# Shaping a minibinder to a helical patch on an alpha/beta hydrolase

A tryptophan stands at one end of a helical patch on our target, an alpha/beta hydrolase fold protein from the Terrabacteria group. Methionine, leucine and phenylalanine side chains lie along the patch, with arginines at its margins. The binder is a 66-residue protein with three helices.

Target sequence: MPLLDTATGRIAYDARGSGPAVVLLPSGAHHRRDYDALRALLPDRFRSIGIDWPGHGESPAGSRAADEPHLADLVEQILDQLAPDGAVLVGNSIGGNVAARTAARRPALVRGLMLVDSGGFEPPRLHSRMFCALMGRPWFARAVYPGFSRWYMRSRTSADRRARTDAIATTRTAAGLTAVTQMWHSFTLPEHDLRGLAGRITAPTVVVWGRHDPVLPLAAARNAHALIPGSSLVVIDSGHSPHTSDPASVAAHLVPLLDAAFPAKGPSTTRQ

Starting binder: SSSSQFGEDLKFYINFFADDDDDEDVDDFDDEELAELFLRRLRRFARRAGEDDEELIEEVRRLIRD

Backbone model:
């Protein structure tokens, strides 16, 4: 599997297909294989790129904390090297936060945006702030992740079950546990809140949300939809991970987004 | 009774950290009583994990005061 050099470490990735790029950003504790079922449904005319965050999957630990600003810096470097003409970004949870942040910071690199149960749009609540503080402690995260993953993941598909097993396994390595808890700590910081920058996102955007997500409520989905100009909202009968529970429904909205982001050549390409 | 969102959030954590032997009826607890019960159960859970994480306890106490 290839490794991409970045300023703060190496990132494992794989590319499938050819043509216009879609970059797939996983949730915390999860890795690029969460997208396998979705990627299998994409036409070969699109090049899908899955990445593993630092300390996750086949990526070694990085030299900086795995917080949301750092992960956005990594995605910019990934795009500059693997998709310099721009890509559609798909991100789940922290991956969605990072995708949205990248779309606001580097609009020329983000041709379209799909936010899947994404962090940063939720209203502030004591429950959320306290849980993120607890999960930022390695001893706590390690202890509760098996139960926590059963709580937010459905067991509808084999992809759901593999994703849950993988998330638990990430917390069982020193590098994985460190990165995961750094991600949870990032959620407690002011820069986690994307509601103030959402209006700067100009990319075509689809907000996809699991109806029964116990981690990020539908109120967060409605905030993202209200704040991101021209976006659409799709609610799927799933938990925190629509792309593993119902990849067909996610693909049904992703393919038109890709087509809109990368329109076929027409009269404008035959200019005289 | 105590149906505020703050109180409900605390009751969630009180239940999350409950033992089978715990039998407090929290329906009549005010927010301060709920906070103290939660912090007591969190400290117990940390000790059972072999941890003395007073930084976490203090951070949680600050969040409750906000």
């Amino acid at each position: 599997m290839p490794l991409l050099d970045t300023a703060t470490g190496r990132i494992a990735y794989d590319a499938r297909g050819s043509g216009p790029a879609v970059v797939l950003l996983p949730s915390g504790a999860h890795h690029r294989r969460d997208y396998d079922a979705l990627r299998a449904l994409l036409p070969d005319r699109f090049r899908s790129i899955g990445i593993d965050w630092p300390g996750h999957g086949e990526s070694p630990a990085g030299s900086r904390a795995a917080d949301e600003p750092h992960l956005a810096d990594l995605v910019e470097q990934i795009l500059d090297q693997l998709a310099p003409d721009g890509a559609v970004l798909v991100g789940n949870s922290i991956g969605g936060n990072v995708a949205a942040r990248t779309a606001a910071r580097r609009p020329a690199l983000v041709r379209g945006l799909m936010l899947v149960d994404s962090g940063g749009f939720e209203p502030p609540r004591l429950h959320s702030r306290m849980f993120c503080a607890l999960m930022g402690r390695p001893w706590f995260a390690r202890a509760v992740y098996p139960g926590f993953s059963r709580w937010y993941m459905r067991s509808r598909t084999s992809a759901d079950r593999r994703a849950r097993t993988d998330a638990i396994a990430t917390t069982r390595t020193a590098a994985g546990l460190t990165a995961v808890t750094q991600m949870w700590h990032s959620f407690t910081l002011p820069e986690h809140d994307l509601r103030g920058l959402a209006g700067r996102i100009t990319a075509p955007t689809v907000v996809v949300w699991g109806r029964h997500d116990p981690v990020l409520p539908l109120a967060a989905a409605r905030n993202a939809h209200a704040l991101i100009p021209g976006s659409s909202l799709v609610v799927i009968d799933s938990g925190h991970s629509p792309h593993t529970s119902d990849p067909a429904s996610v693909a049904a909205h992703l393919v038109p987004l890709l087509d809109a982001a990368f329109p076929a050549k027409g009269p404008s390409t035959t200019r005289q | 009774s105590s149906s505020s969102q703050f109180g409900e959030d605390l009751k969630f954590y009180i239940n999350f950290f409950a033992d089978d032997d715990d039998d407090e009826d929290v329906d009549d607890f005010d927010d301060e009583e709920l906070a103290e019960l939660f912090l007591r159960r969190l400290r117990r859970f940390a000790r059972r994990a072999g941890e003395d994480d007073e930084e976490l306890i203090e951070e949680v106490r600050r969040l409750i005061r906000d």

All structures and binding effects here are computed predictions, not experimental findings. Each mutant is compared with the reference, the best design up to that point. Replacements are always in the binder.

## 1. Position 9

What does D9T do in helix 1? The aspartate forms a salt bridge with target R125, touches H127 and hydrogen-bonds to its backbone.

Predicted binding is stronger, and this mutant becomes the reference. Threonine gives up those polar bonds and rests against target L126 and H127. A compact, uncharged side chain probably suits the neighboring leucine better.

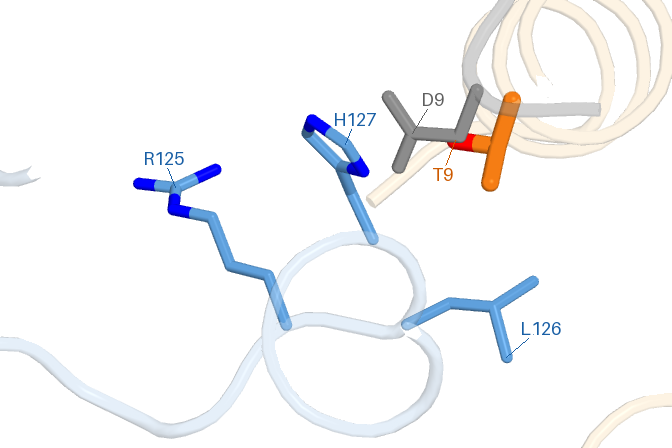
D9T beside target R125, L126 and H127, with the old side chain gray, the new one orange and target residues blue. Throughout, dashed lines are the polar contacts of just the one model drawn; the text follows the consensus of the predictions, so the two can differ.

## 2. Position 56

How does the interface respond to L56A in helix 3? The leucine touches target A133, L134, R137 and W139.

The modelled interface deteriorates. Alanine reaches only R137, and binder Y13 loses its backbone hydrogen bonds and its contact with target L134. Binder F45 and V60 gain contacts, apparently too little to offset the lost packing in this setting.

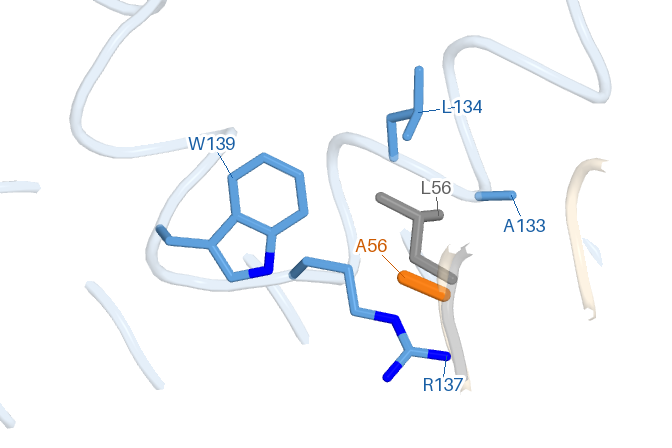
L56A with target A133, L134, R137 and W139.

## 3. Position 13

What follows from Y13R in helix 1? The tyrosine lies among target H127, M130, F131 and L134, hydrogen-bonding to the H127 side chain and the backbones of H127 and F131.

Predicted affinity is far lower. Arginine merely grazes target W151, and binder F12 and F16 lose their contacts too. A flexible, charged chain seems unable to replace a ring that both fills a hydrophobic site and offers a hydroxyl.

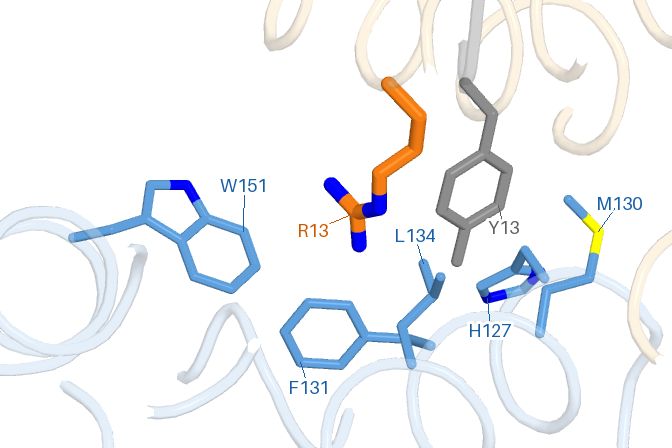
Y13R with target H127, M130, F131, L134 and W151.

## 4. Position 53

What about D53Y, in the loop before helix 3? The aspartate forms a salt bridge with target R137, and both touches and hydrogen-bonds to W139.

Predicted binding is much weaker. The tyrosine cannot be placed reliably, so its contacts are unknown. Losing a small acid that serves both target residues is a plausible cause.

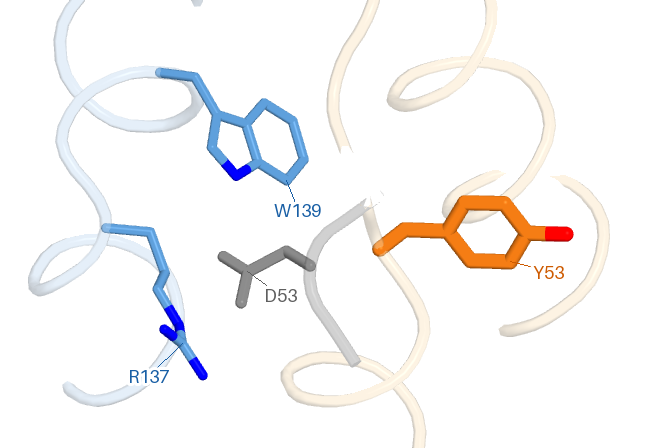
D53Y with target R137 and W139.

## 5. Position 51

Does side-chain length matter in E51D? This loop glutamate leans against target W139.

Predicted affinity is lower. Aspartate keeps the charge and still touches W139, so the contacts do not explain the difference.

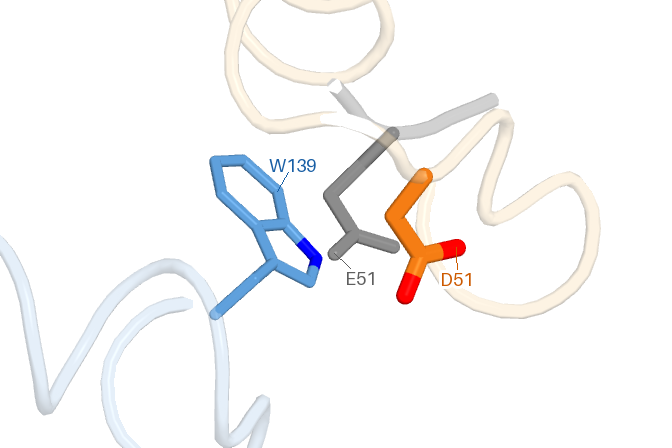
E51D beside target W139.

## 6. Position 60

What happens with V60Q in helix 3? The valine makes no consistent contact with the target.

The modelled interface improves, and Q60 is carried forward. Glutamine reaches target M130 and L134 and hydrogen-bonds to the M130 backbone. Binder I64 also meets M130, while Y13 loses its bond to the F131 backbone. The longer side chain probably helps by spanning a gap and bringing an amide to the target's main chain.

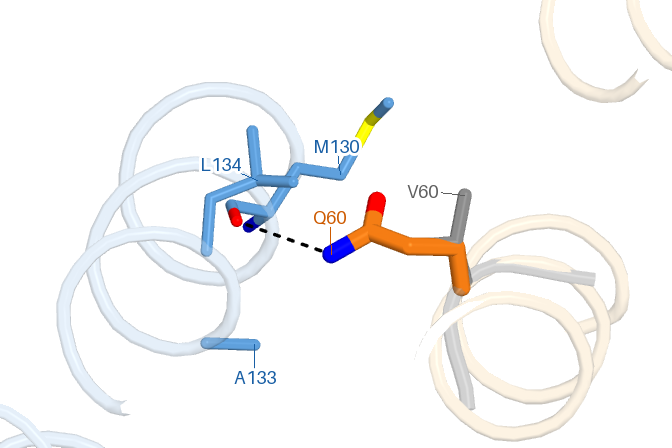
V60Q with target M130, A133 and L134.

## 7. Position 16

How does F16M fare in helix 1? The phenylalanine touches target F140.

Predicted binding is essentially unchanged, so the reference stands. Methionine finds no lasting partner, and binder E59 loses touch with target A133. The ring's contact with F140 appears dispensable.

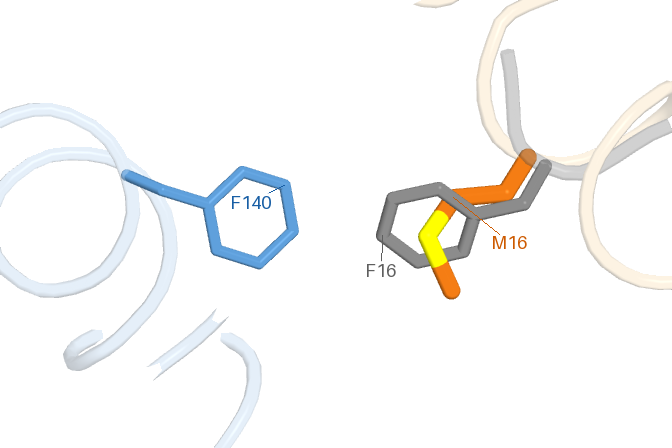
F16M near target F140.

## 8. Position 51

What difference does E51H make? It exchanges the glutamate against target W139 for a small aromatic ring.

Predicted affinity stays about level, and E51 remains. Histidine also touches W139, suggesting that this position does not require a negative charge.

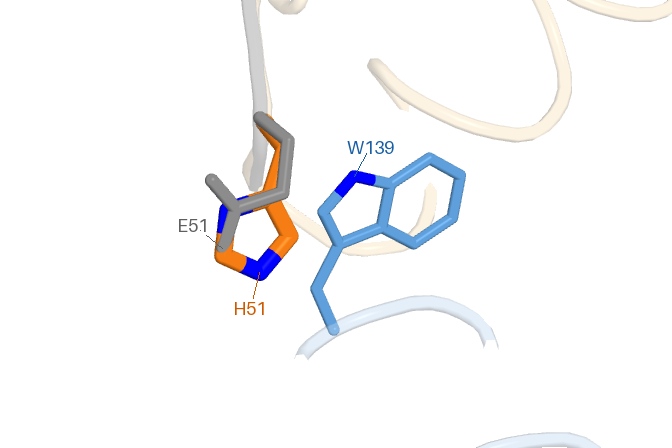
E51H beside target W139.

## 9. Position 63

Does the branch point matter in L63I? This helix 3 leucine sits against target R129 and M130.

Predicted binding is stronger, giving a new reference. Isoleucine has the same partners, while binder F12 loses contact with target H127 and Y13 loses its bond to that residue's backbone. A better fit of shape is possible, but the contacts do not account for the gain.

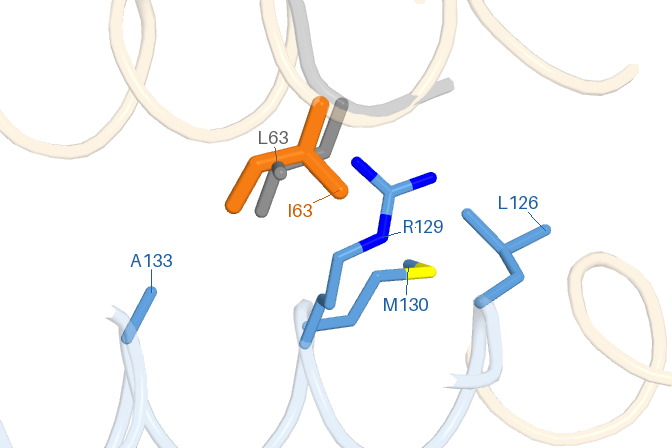
L63I with target L126, R129, M130 and A133.

## 10. Position 42

What comes of L42F in helix 2? The leucine meets target L134.

The modelled interface deteriorates sharply. Phenylalanine touches target W139 and F140 as well as L134, but binder Y13 loses L134 and F16 loses F140. The ring probably crowds its neighbors, a reminder that one residue's extra contacts can come at the expense of others.

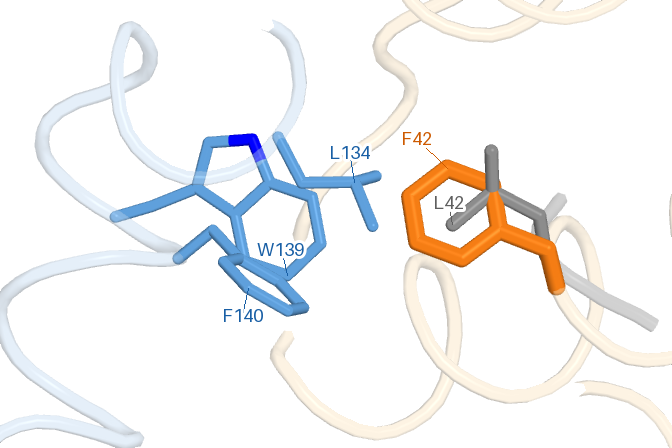
L42F with target L134, W139 and F140.

## 11. Positions 6, 49 and 65

How do F6K/A49H/R65D behave together? F6 in helix 1 touches target L126, A49 in helix 2 touches W139, and R65 in helix 3 has no regular target partner.

Predicted affinity is higher, and all three enter the reference. K6 still meets L126, H49 reaches target A143 as well as W139, and D65 makes no stable contact. Binder F12 and Y13 recover their lost interactions with target H127, while L10 loses M130 and F16 loses F140. Histidine's wider reach may help, but no single replacement can be credited.

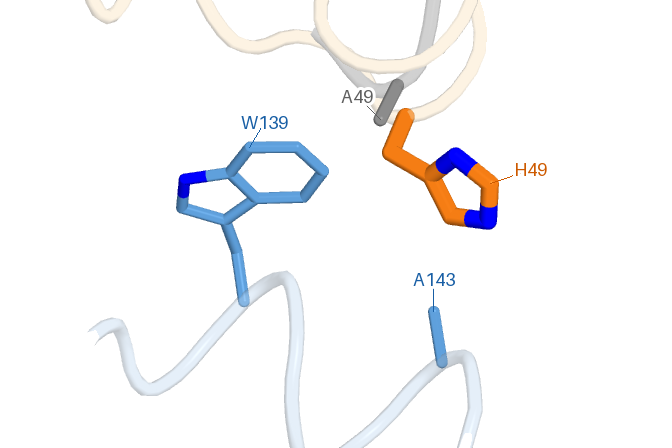
A49H with target W139 and A143.

## 12. Position 3

What is the effect of S3N near the binder's N-terminus? This loop serine has no persistent contact with the target.

The modelled interface is much the same, and S3 stays. Asparagine finds no partner either, as fits a polar swap away from the site.

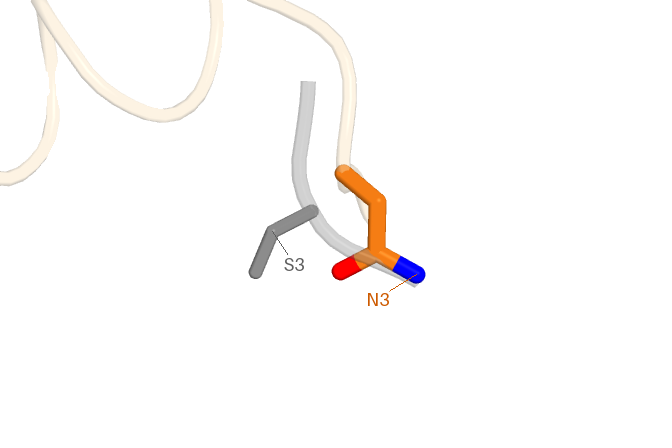
S3N, with no target residue close enough to be drawn.

## 13. Position 38

Where does F38V lead? This helix 2 phenylalanine rests against target M130.

Predicted binding hardly changes, and the reference keeps F38. Valine only brushes M130, but binder L10 regains that residue, F16 regains F140, and Y13 again bonds to the F131 backbone. These adjustments may compensate for the missing ring.

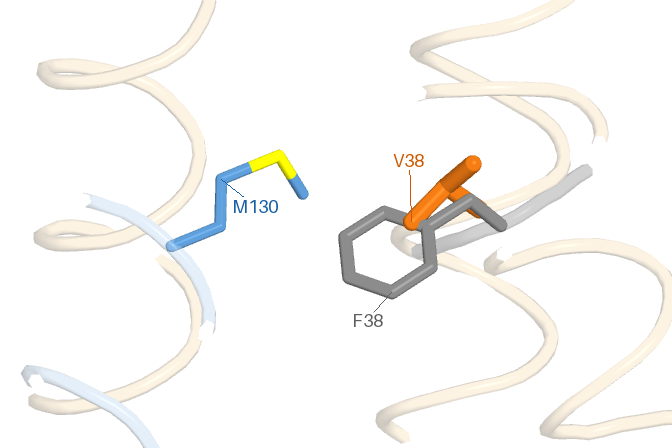
F38V beside target M130.

## 14. Positions 40, 51 and 56

What does the combination R40E/E51A/L56A bring? R40 in helix 2 has no lasting target contact, E51 touches target W139, and L56 now touches L134 and R137.

Predicted affinity is about equal, so none is adopted. E40 remains without a partner, A51 still meets W139, and A56 keeps only R137. Binder F45 gains target A143, while F12 loses H127, Y13 loses L134 and H49 loses W139. L56A alone weakened predicted binding earlier. Either its companions or the changed reference could be offsetting that cost.

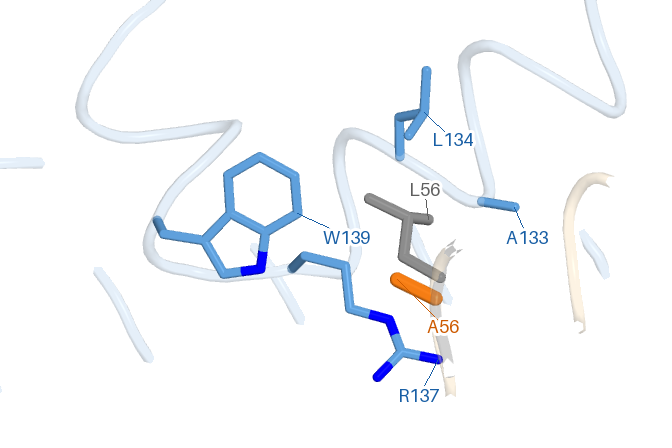
L56A with target A133, L134, R137 and W139.

## 15. Positions 51, 63 and 66

How does the site receive the tyrosines of E51Y/I63Y/D66Y? E51 touches target W139, I63 touches R129 and M130, and the terminal D66 lies against R129 in a salt bridge.

Predicted binding is weaker, and the reference holds. Y51 keeps W139, Y63 keeps R129 but trades M130 for A133, and Y66 has no consistent contact. Binder Y13 gains contact with target F131 and a bond to its backbone. The lost salt bridge and M130 packing are plausible causes, though their effects cannot be separated.

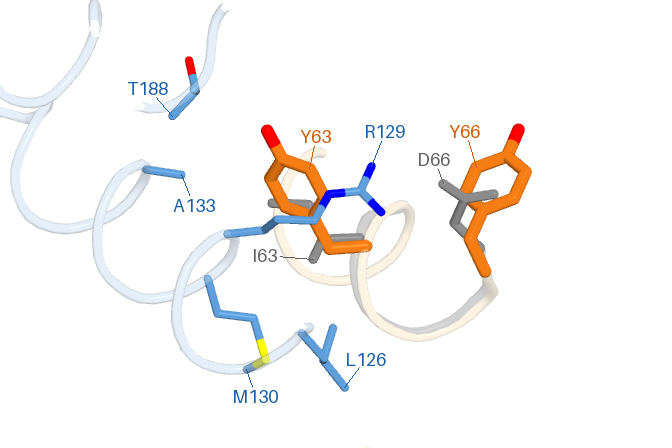
I63Y and D66Y with target L126, R129, M130, A133 and T188.

## What this target wants

The best design is mutant 11, which carries F6K/D9T/A49H/V60Q/L63I/R65D. Its predicted binding is far stronger than that of the starting binder, and its interface is modelled with confidence.

Final binder: SSSSQKGETLKFYINFFADDDDDEDVDDFDDEELAELFLRRLRRFARRHGEDDEELIEEQRRIIDD

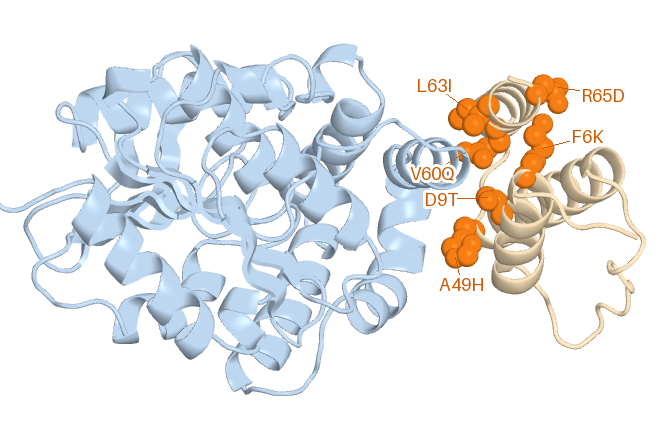
The final complex, with the target pale blue, the binder pale orange and side chains that differ from the start as orange spheres.

At the center, the predictions favor a tyrosine at binder position 13, bonded to target H127 and nestled against M130 and L134. Around L134 they favor leucine at 42 and, less firmly, at 56. Glutamine at 60 adds a hydrogen bond to the M130 backbone, with isoleucine preferred at 63 and threonine at 9.

Near target W139, the predictions favor a small acid at binder position 53 that also pairs with R137. Binder F45, A46 and H49 surround the tryptophan, F17 and F45 cover target F140, and E55 and D66 pair with R137 and R129, although none of these was tested alone. Positions 3, 16 and 38 tolerate the replacements tried, and 51 accepts histidine.

The changes to avoid, according to the predictions, are above all arginine at 13, phenylalanine at 42 and tyrosine at 53. Aspartate at 51, alanine alone at 56 and the combined tyrosines at 51, 63 and 66 are also disfavored.